Scientist: How does an antibody grip a mostly helical surface where glutamines and charged side chains mingle with leucines, alanines and aromatic rings? It has to cover the greasy parts without leaving polar groups short of partners. That is the problem on this nuclear transport factor 2 family protein from Marinicella.

The target sequence is MHTTDVAQKYFDLSNQAELATIADLIHPQATYSSDNTGLYYGRKSIMQMMQQFFALHQSLHWHIDSLKQLSDHIVEIEFTCKYITADDQGSRQGIERIVAVDGQIRHIEVQAINS

The starting antibody Fv is VH: EVQLVESGAEVVKPGASVKMSCKASGYTFTNYPMHWIKQTPGQGLEWIGAINPRTGRTSYTQKFKVKATLTSDKSSSTAYMQLSSLTSEDSAVYFCARSNQPGAYFGNYWGQGTSVTVSS VL: DIVMTQSPASLTVSLGQRATISCRASKSDEELDEIQVHWYQQRPGQPPKLLIYLANKLESGVPARFNGSGSGTDFTLNIHPVEEEDAATYYCQHTDLTLATFGSGTKLEIK

Predicted complex (target, then binder):
């Protein structure tokens, strides 16, 4: 599975809220960095963060605005995320970089653009 | 407004199967998982499983993996649960429930319950 | 699978007093670092109603006299002051990525 296919699958699964399937896509020792949620080492820690993040939202949708392959193993995605929480709703833009090797994610970096 | 309307009470014989329905309205059916819960008279709640109506993916508590089969029909916004090889232990009220949050399995909305009675 | 143990099984409280209900998770031998816990109220003849999610967050429309707390494997629901309408059975629930599990329930009676 090519890195762009892994990135597309990751966003599709996120939009479907298929967190258990996302966990299968993430390497056990993967890392995650996000301006919004912090720094995480390991699949368990990443999935615990994602579970809590999704549980705080009533609706989440990521739209891919652009997708660039930076190298054989690295894809950069510009996205817009529309969200609803108990207290707020809106949208935010970001850049996500996904590092994948042999069909598994080794690192995710999320950089917020506005907010 | 969100509503979950379950099918009517069932009286069935041991060894048979039963299929109940949960018709959803007031929201986009495919955006939220549907959960099923068993309540035995005078006892507590047991979580059976869930279906993601968008993907058809299911998950089940181990006790129910053989007993229950969850399906859904997007065109009618209806979730289904089939119980097989019924015994008296399966006599209960069965609820469907929906979360407010995608990918979460706690129930903000509940159906009224379907009573199943297994009798010889 | 995680077992959720509630205590007490039943509780009788005077109007205006405090009701305290506890819920404890047994660890599985896998993946249990931190769990998500929710609380439900069920009146006789009705489906359950969500009160508290993620241990301490109040569901919309639920009065502030319901309070959830706890972390790790030990969680508490407090009701103060108890009102007549609070006579019901209360359940905790754990959720993870694929599964959920309810506690055994606590029946609250008002005297």
């Amino acid at each position: 599975m090519h890195t762009t296919d892994v990135a597309q699958k990751y966003f599709d699964l996120s939009n479907q809220a298929e967190l258990a399937t996302i966990a299968d896509l993430i390497h056990p020792q993967a890392t995650y960095s996000s301006d919004n949620t912090g720094l995480y080492y390991g699949r368990k820690s990443i999935m615990q963060m994602m579970q809590q993040f999704f549980a705080l939202h009533q609706s989440l949708h990521w739209h891919i605005d652009s997708l660039k392959q930076l190298s054989d193993h690295i894809v950069e995605i510009e996205f817009t995320c529309k969200y609803i929480t108990a207290d707020d709703q809106g949208s935010r833009q970001g850049i996500e970089r996904i590092v994948a090797v042999d069909g598994q994610i080794r690192h995710i970096e999320v950089q917020a653009i506005n907010s | 407004e969100v509503q979950l309307v379950e099918s009517g009470a069932e009286v069935v014989k041991p060894g048979a199967s039963v299929k109940m329905s949960c018709k959803a309205s007031g929201y986009t059916f495919t955006n939220y998982p549907m959960h099923w819960i068993k309540q035995t008279p005078g006892q507590g709640l047991e979580w059976i499983g869930a279906i993601n109506p968008r993907t058809g993916r299911t998950s089940y508590t181990q006790k129910f993996k053989v007993k229950a089969t969850l399906t859904s029909d997007k065109s009618s916004s209806t979730a289904y649960m089939q119980l097989s090889s019924l015994t008296s232990e399966d006599s209960a009220v069965y609820f469907c429930a929906r979360s407010n949050q995608p990918g979460a399995y706690f129930g903000n909305y509940w159906g009224q319950g379907t009573s199943v009675t297994v009798s010889s | 699978d995680i077992v959720m143990t509630q205590s007490p099984a039943s509780l009788t409280v005077s109007l205006g007093q405090r009701a305290t209900i506890s819920c404890r998770a047994s660890k599985s031998d896998e993946e249990l670092d931190e769990i998500q816990v929710h609380w439900y109220q069920q009146r006789p003849g009705q489906p359950p109603k969500l009160l508290i999610y993620l241990a301490n967050k109040l569901e919309s429309g639920v009065p502030a006299r319901f309070n959830g707390s706890g972390s790790g494997t030990d969680f508490t629901l407090n009701i103060h002051p108890v009102e007549e309408e609070d006579a019901a059975t209360y359940y905790c629930q754990h959720t993870d990525l694929t599964l959920a599990t309810f506690g055994s329930g606590t029946k609250l009676e008002i005297k």

Colleague: The structures and binding effects are all computed, and only experiments could confirm them. Numbering runs sequentially along each chain. Antibody residues carry VH or VL, and the rest belong to the target. At the start, VH CDR-H2 gathers around Glu18, CDR-H3 lies by Gln58 and Ser59, and VL covers the helix running from Lys44 to Leu56.

Scientist: What does VL Leu97→Val do in CDR-L3?

Colleague: It is predicted to bind worse. VL Leu97 rests against Leu19, Met47 and Gln51, whereas the valine mutant has no reliable binding pose. Valine is shorter and branches closer to the backbone, so it may fail to reach this largely nonpolar patch.

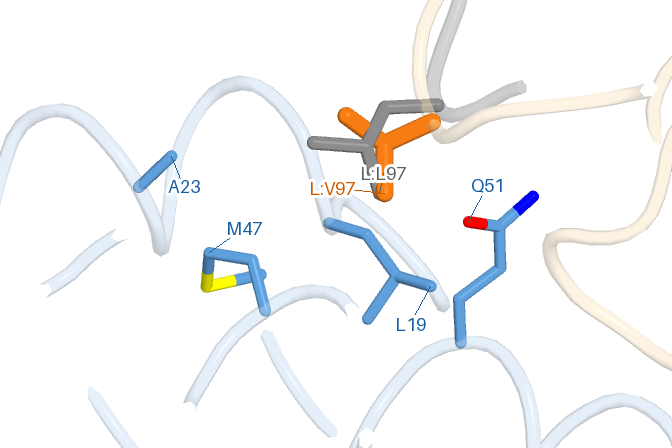
VL Leu97→Val near Leu19, Met47 and Gln51, with the old side chain gray, the new one orange and target residues blue. Dashes in these pictures mark polar contacts in a single prediction; the text follows the consensus of the predictions, so the two can differ.

Scientist: And VH Asn52→His, in CDR-H2?

Colleague: Predicted binding is essentially unchanged. The asparagine hydrogen-bonds to Glu18, while histidine only grazes it. The salt bridge from VH Arg57 to Glu18 and the bond from VH Tyr32 to the Gln58 backbone also disappear. The contacts don't explain why these losses cost so little. We keep the starting design.

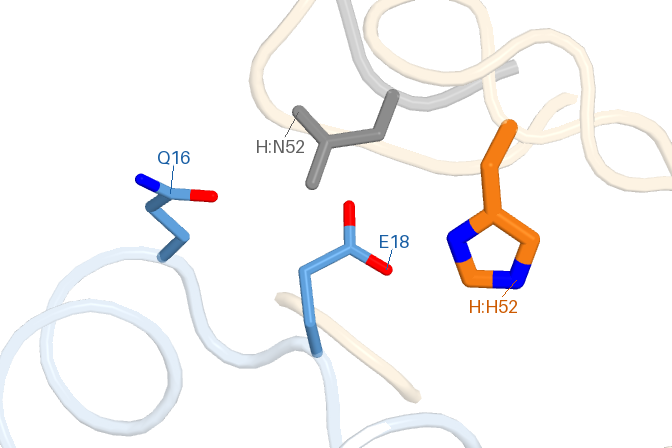
VH Asn52→His beside target Gln16 and Glu18.

Scientist: What about VH Arg57→Ser + VL Thr98→Trp?

Colleague: That mutant ranks lower, and the model cannot place it with confidence. VH Arg57 had paired with Glu18 and hydrogen-bonded to Thr21, and serine has neither its charge nor its reach. VL Thr98 only brushed Ala20, and tryptophan may be too bulky there. Either replacement could be responsible.

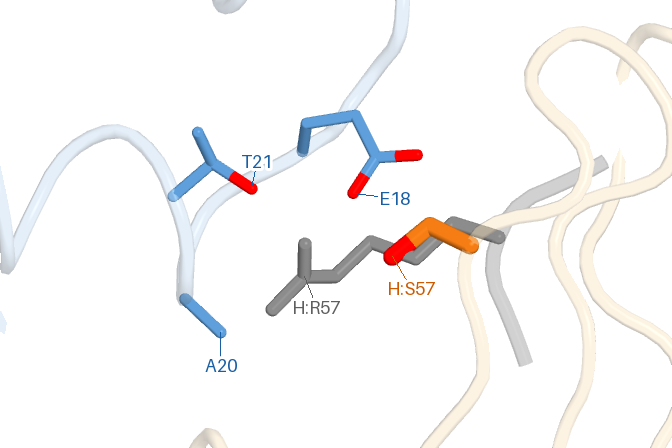
VH Arg57→Ser with target Glu18, Ala20 and Thr21.

Scientist: How does VH Pro102→Phe fare in CDR-H3?

Colleague: It is predicted to bind far better, and becomes the best design so far. Proline lay against Gln58 and Ser59, while phenylalanine reaches Ala17, Phe54, Ser59 and Leu60, a mostly hydrophobic cluster that suits an aromatic ring. Its neighbors gain hydrogen bonds to the target backbone, VH Asn100 at His57 and VH Gln101 at Asn15 and Gln58, although VH Tyr32 loses its bond. I infer that the ring buries nonpolar surface while removing proline lets the loop settle differently.

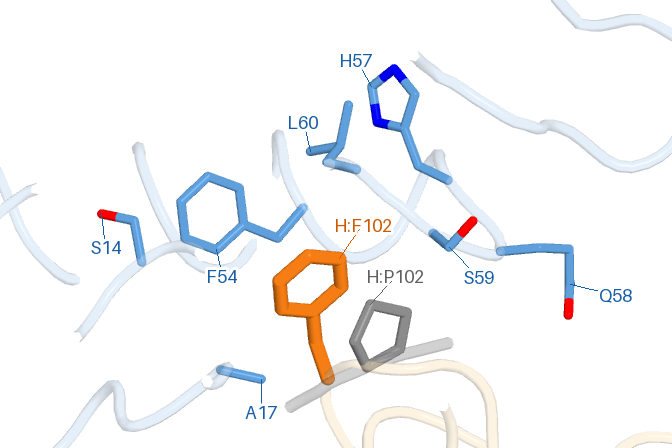
VH Pro102→Phe among target Ala17, Phe54, Gln58, Ser59 and Leu60.

Scientist: From there, what happens with VH Phe102→Asn + VL Gln36→Leu?

Colleague: The predicted effect is negative. Of the ring's partners, asparagine keeps only Ala17, and those backbone bonds from VH Asn100 and VH Gln101 vanish. In CDR-L1, the leucine gives up the glutamine's bond to the Gln51 backbone but lies along Gln51 and Gln52. A small polar group at the hydrophobic cluster is a plausible cause, though the pair doesn't isolate it.

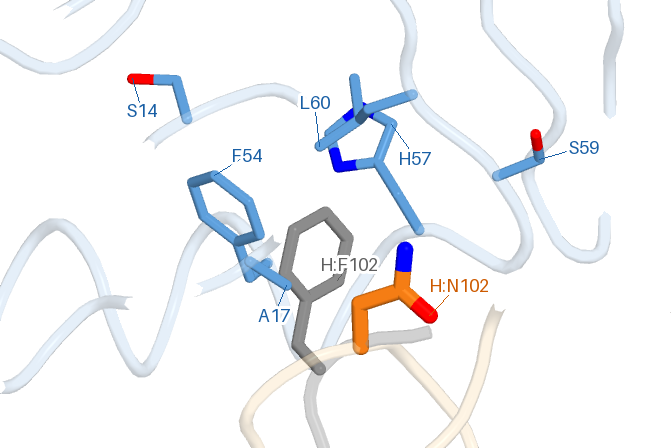
VH Phe102→Asn near target Ala17, Phe54 and Leu60.

Scientist: And VH Thr55→Arg + VH Phe102→Met?

Colleague: This mutant is less likely to bind, by the model. Threonine touched Gln16 and hydrogen-bonded to Glu18, but arginine only skims the surface and forms no salt bridge. Methionine retains Ala17, Ser59 and Leu60 and adds a backbone bond to His57, yet misses Phe54. The backbone bonds from VH Asn100 and VH Gln101 are again lost. Both replacements give something up, so VH Phe102 and VH Thr55 stay.

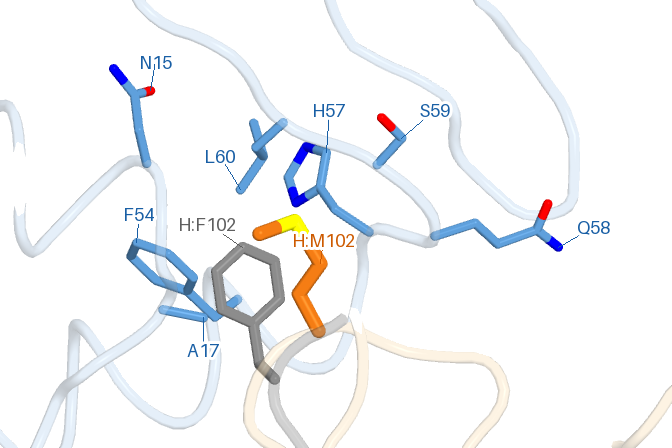
VH Phe102→Met near target Ala17, Phe54, His57, Ser59 and Leu60.

Scientist: What does VL Leu32→Tyr do in CDR-L1?

Colleague: Predicted binding is reduced. Leucine sits against Met47 and Gln48, whereas tyrosine shifts toward Ala23 and Arg43 while keeping Met47. VL Glu31 gains a salt bridge to Arg43, but the VL backbone loses hydrogen bonds to Gln48 and Gln51. In this design, the larger ring may nudge the loops off those glutamines.

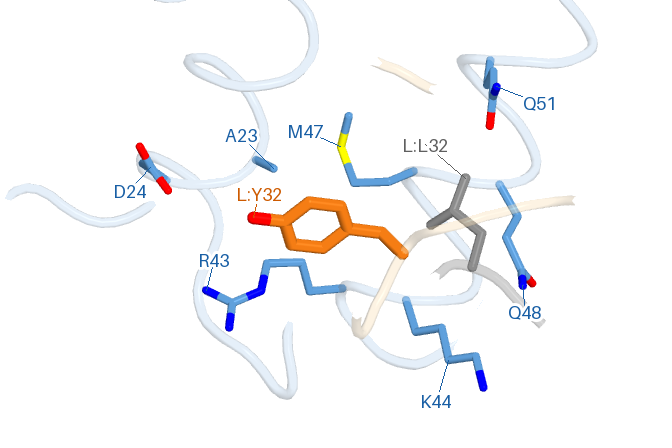
VL Leu32→Tyr among target Ala23, Arg43, Met47 and Gln48.

Scientist: How about VL Gln36→Tyr + VL Leu54→Phe?

Colleague: It ranks far lower. Tyrosine still touches Gln51 but lacks the bond to its backbone, and phenylalanine in CDR-L2 meets Ala55 and Leu56 just as leucine did. Nearby, VL Leu32 comes away from Met47 and Gln48, and VL Asp33 loses its backbone bond to Gln48. The added bulk may prevent a close fit along the helix, but I can't assign that to either ring.

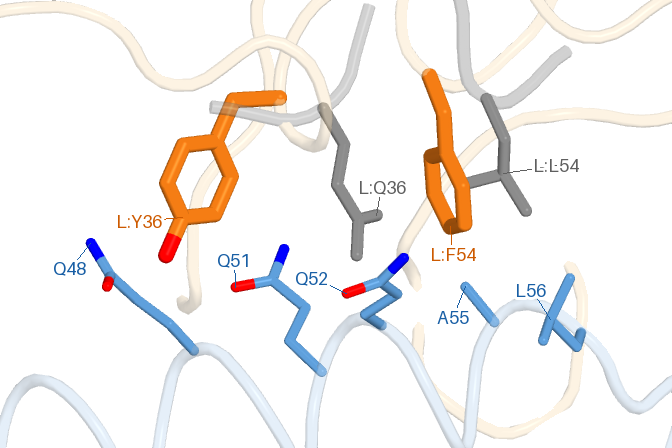
VL Gln36→Tyr + VL Leu54→Phe facing target Gln51, Gln52, Ala55 and Leu56.

Scientist: And VL Gln36→Ile?

Colleague: Predicted binding is improved, making this the best design so far, with VH Phe102 retained. Isoleucine gives up the bond to the Gln51 backbone and nestles against both Gln51 and Gln52. VL Thr95 also loses a bond to Gln51. Glutamines have nonpolar stems, and covering them may be worth more than those bonds. Leucine made similar contacts earlier, but the accompanying VH Phe102→Asn could have masked any benefit.

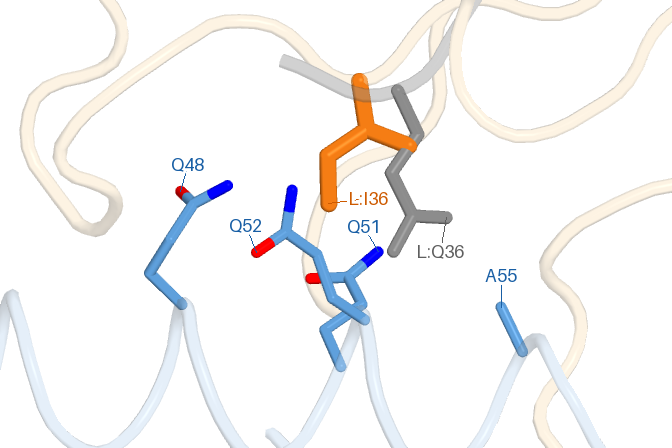
VL Gln36→Ile beside target Gln48, Gln51, Gln52 and Ala55.

Scientist: What is the effect of VH Pro33→Leu in CDR-H1?

Colleague: It is predicted to bind worse. Neither residue makes a lasting contact with the target, and VL Asp33 even gains a salt bridge to Lys44, so the contacts offer no explanation. Proline may help hold the loop's shape.

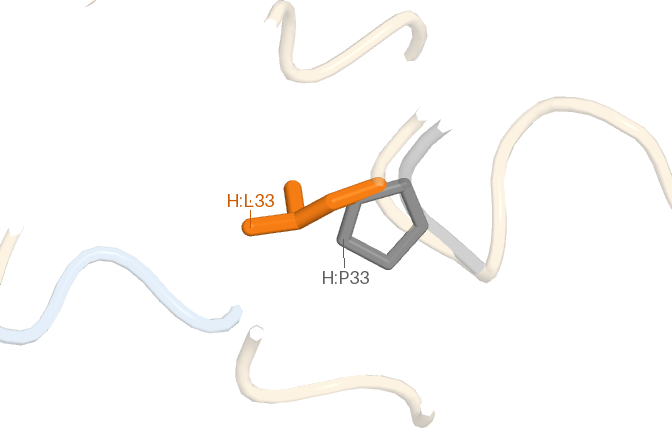
VH Pro33→Leu, with no target residue close enough to draw.

Scientist: And VH Ser99→Ala, near the base of CDR-H3?

Colleague: The predicted effect is strongly negative. Neither serine nor alanine steadily touches the target, but the adjacent VH Arg98 loses a hydrogen bond to Gln58. That alone seems a thin explanation. Perhaps the serine hydroxyl supports the loop from within.

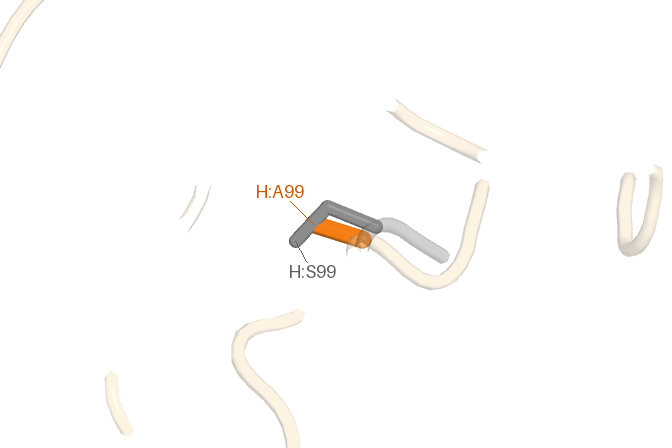
VH Ser99→Ala, with no target residue within drawing range.

Scientist: What comes of VH Phe102→Glu + VL Leu54→Ala?

Colleague: It is far less likely to bind, by the model, and no dependable pose emerges. In the best design so far, VH Phe102 contacts Ala17, Leu19, Phe54, Leu60 and Trp62, while VL Leu54 covers Gln52, Ala55 and Leu56. Burying a carboxylate in the first patch should be costly, and alanine would leave much of the second uncovered. Their shares of the loss can't be separated.

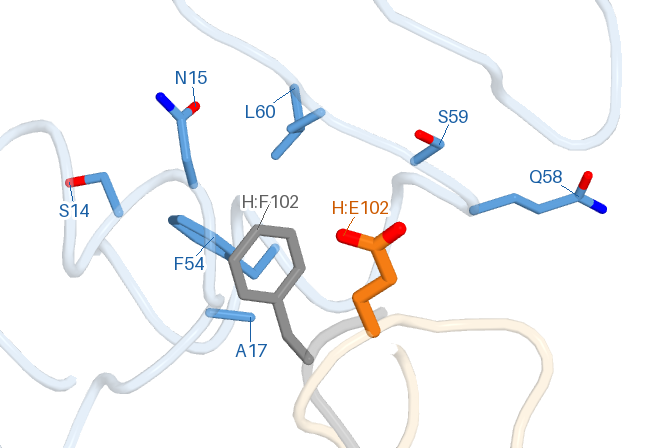
VH Phe102→Glu near target Ala17, Phe54 and Leu60.

Scientist: How does VL Asp33→Glu compare?

Colleague: It ranks about the same. Aspartate scarcely reaches Lys44, and the longer glutamate forms a salt bridge with it. Such a pair may earn little where water competes for both charges. The aspartate stays.

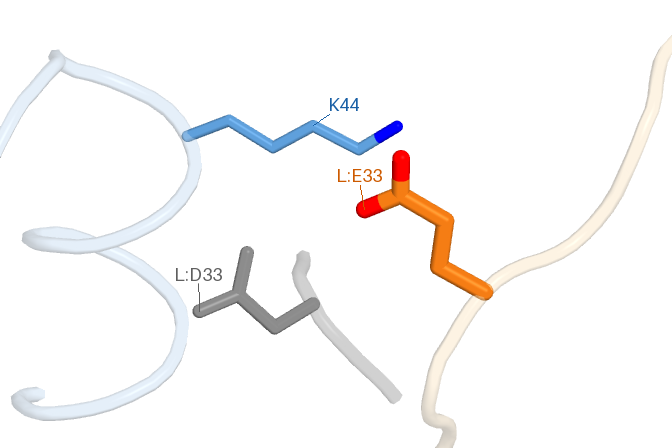
VL Asp33→Glu beside target Lys44, with the old binder laid onto the new pose.

Scientist: And VL Tyr53→Phe, in the framework?

Colleague: The predicted effect is neutral. Either ring makes only glancing contact with Ala55 and Leu56, so the hydroxyl seems dispensable. Elsewhere, VL Asp33 gains the salt bridge to Lys44 and VL Glu34 loses a backbone bond to Gln48. We keep the tyrosine.

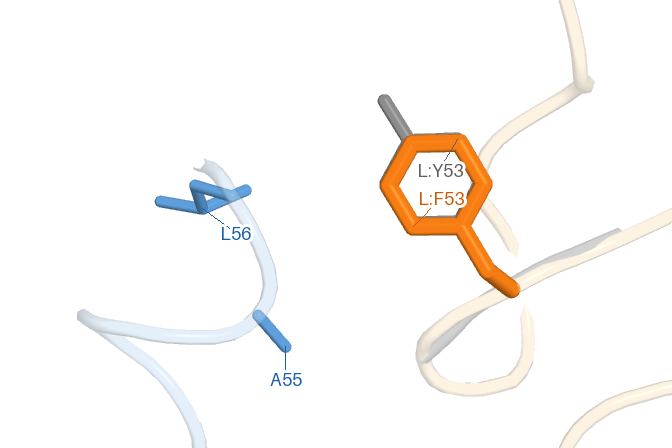
VL Tyr53→Phe near target Ala55 and Leu56.

Scientist: What does VL Leu32→Tyr do now that VL Ile36 is present?

Colleague: Predicted binding is about unchanged, so it isn't adopted. Here neither leucine nor tyrosine holds a steady contact with the target, which may be why the earlier penalty disappears. Farther off, VH Phe102 trades Leu19 and Trp62 for Ser59. The same replacement can matter differently in different backgrounds.

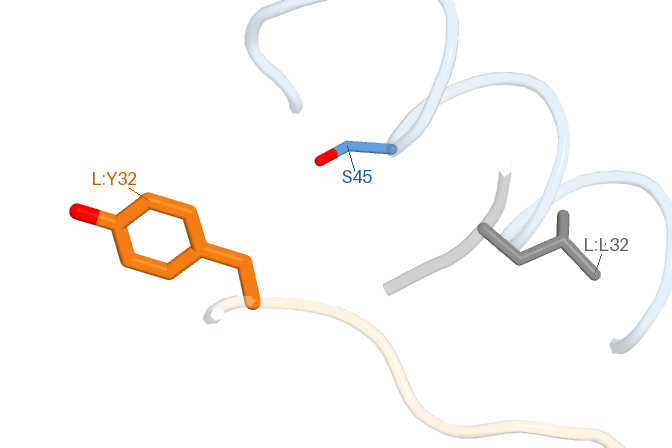
VL Leu32→Tyr near target Ser45, with the old binder superimposed on the new pose.

Scientist: What about VH Tyr32→Phe + VH Ala104→Ser?

Colleague: This mutant is predicted to bind better, and both replacements are kept. Phenylalanine leans on Ser59 as tyrosine did, and serine touches Ala55 as alanine did. VL Asp33 gains contact with Lys44, while VH Arg98 loses its bond to Gln58, so that bond is apparently not essential. The contacts don't account for the gain, and neither replacement can take the credit alone.

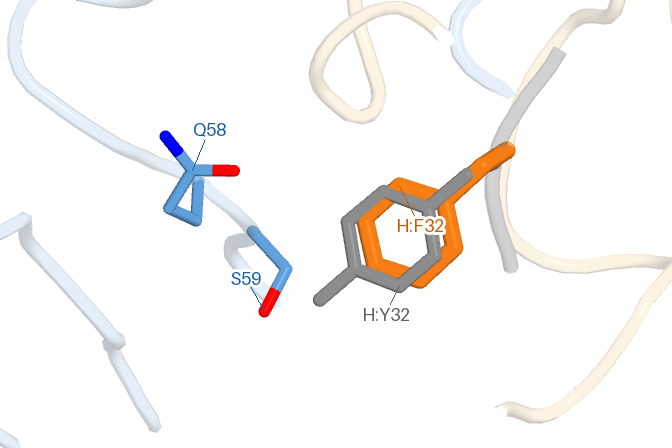
VH Tyr32→Phe beside target Gln58 and Ser59.

Scientist: Which design comes out best overall?

Colleague: That one, combining VH Tyr32→Phe + VH Pro102→Phe + VH Ala104→Ser + VL Gln36→Ile. It is predicted to bind far better than the start, with a confidently modelled interface.

Its sequence is VH: EVQLVESGAEVVKPGASVKMSCKASGYTFTNFPMHWIKQTPGQGLEWIGAINPRTGRTSYTQKFKVKATLTSDKSSSTAYMQLSSLTSEDSAVYFCARSNQFGSYFGNYWGQGTSVTVSS VL: DIVMTQSPASLTVSLGQRATISCRASKSDEELDEIIVHWYQQRPGQPPKLLIYLANKLESGVPARFNGSGSGTDFTLNIHPVEEEDAATYYCQHTDLTLATFGSGTKLEIK

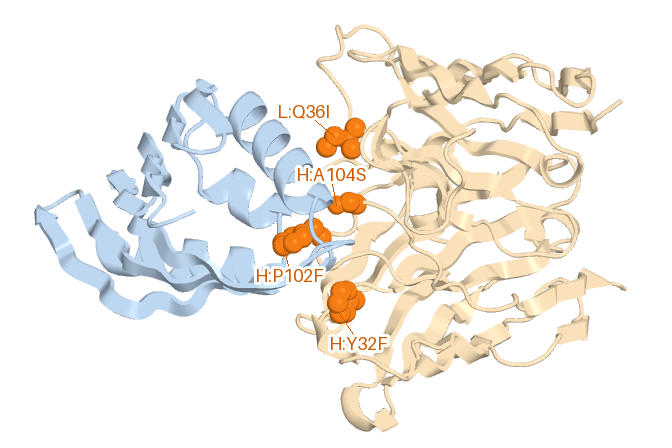
The whole final complex, with the target pale blue, the binder pale orange and side chains that differ from the start as orange spheres.

Scientist: So what does this target want from a binder?

Colleague: Above all, the predictions favor a large hydrophobic ring at VH 102, against Ala17, Leu19, Phe54, Leu60 and Trp62. Beside it, the amides of VH Asn100 and VH Gln101 bond to the target backbone. Along the helix, they favor medium-sized aliphatic side chains: VL Ile36 on Gln51 and Gln52, VL Leu54 on Ala55 and Leu56, and VL Leu97 on Leu19 and Met47. Glu18 is met by hydrogen-bond donors and a positive charge from VH Asn52, VH Thr55 and VH Arg57, although the asparagine can give way to histidine. VH Phe32 and VH Ser104 are favored as a pair.

The predictions argue against shortening VL Leu97, or disturbing VH Pro33 and VH Ser99, even though those two make no steady target contact. With less certainty, since the replacements came in pairs, they disfavor polar or charged groups at VH 102, aromatic rings at VL 36 and VL 54 together, and removing the charge at VH 57. A salt bridge to Lys44 brings no clear predicted gain by itself, so the nonpolar patches and the loops that present side chains to them come first.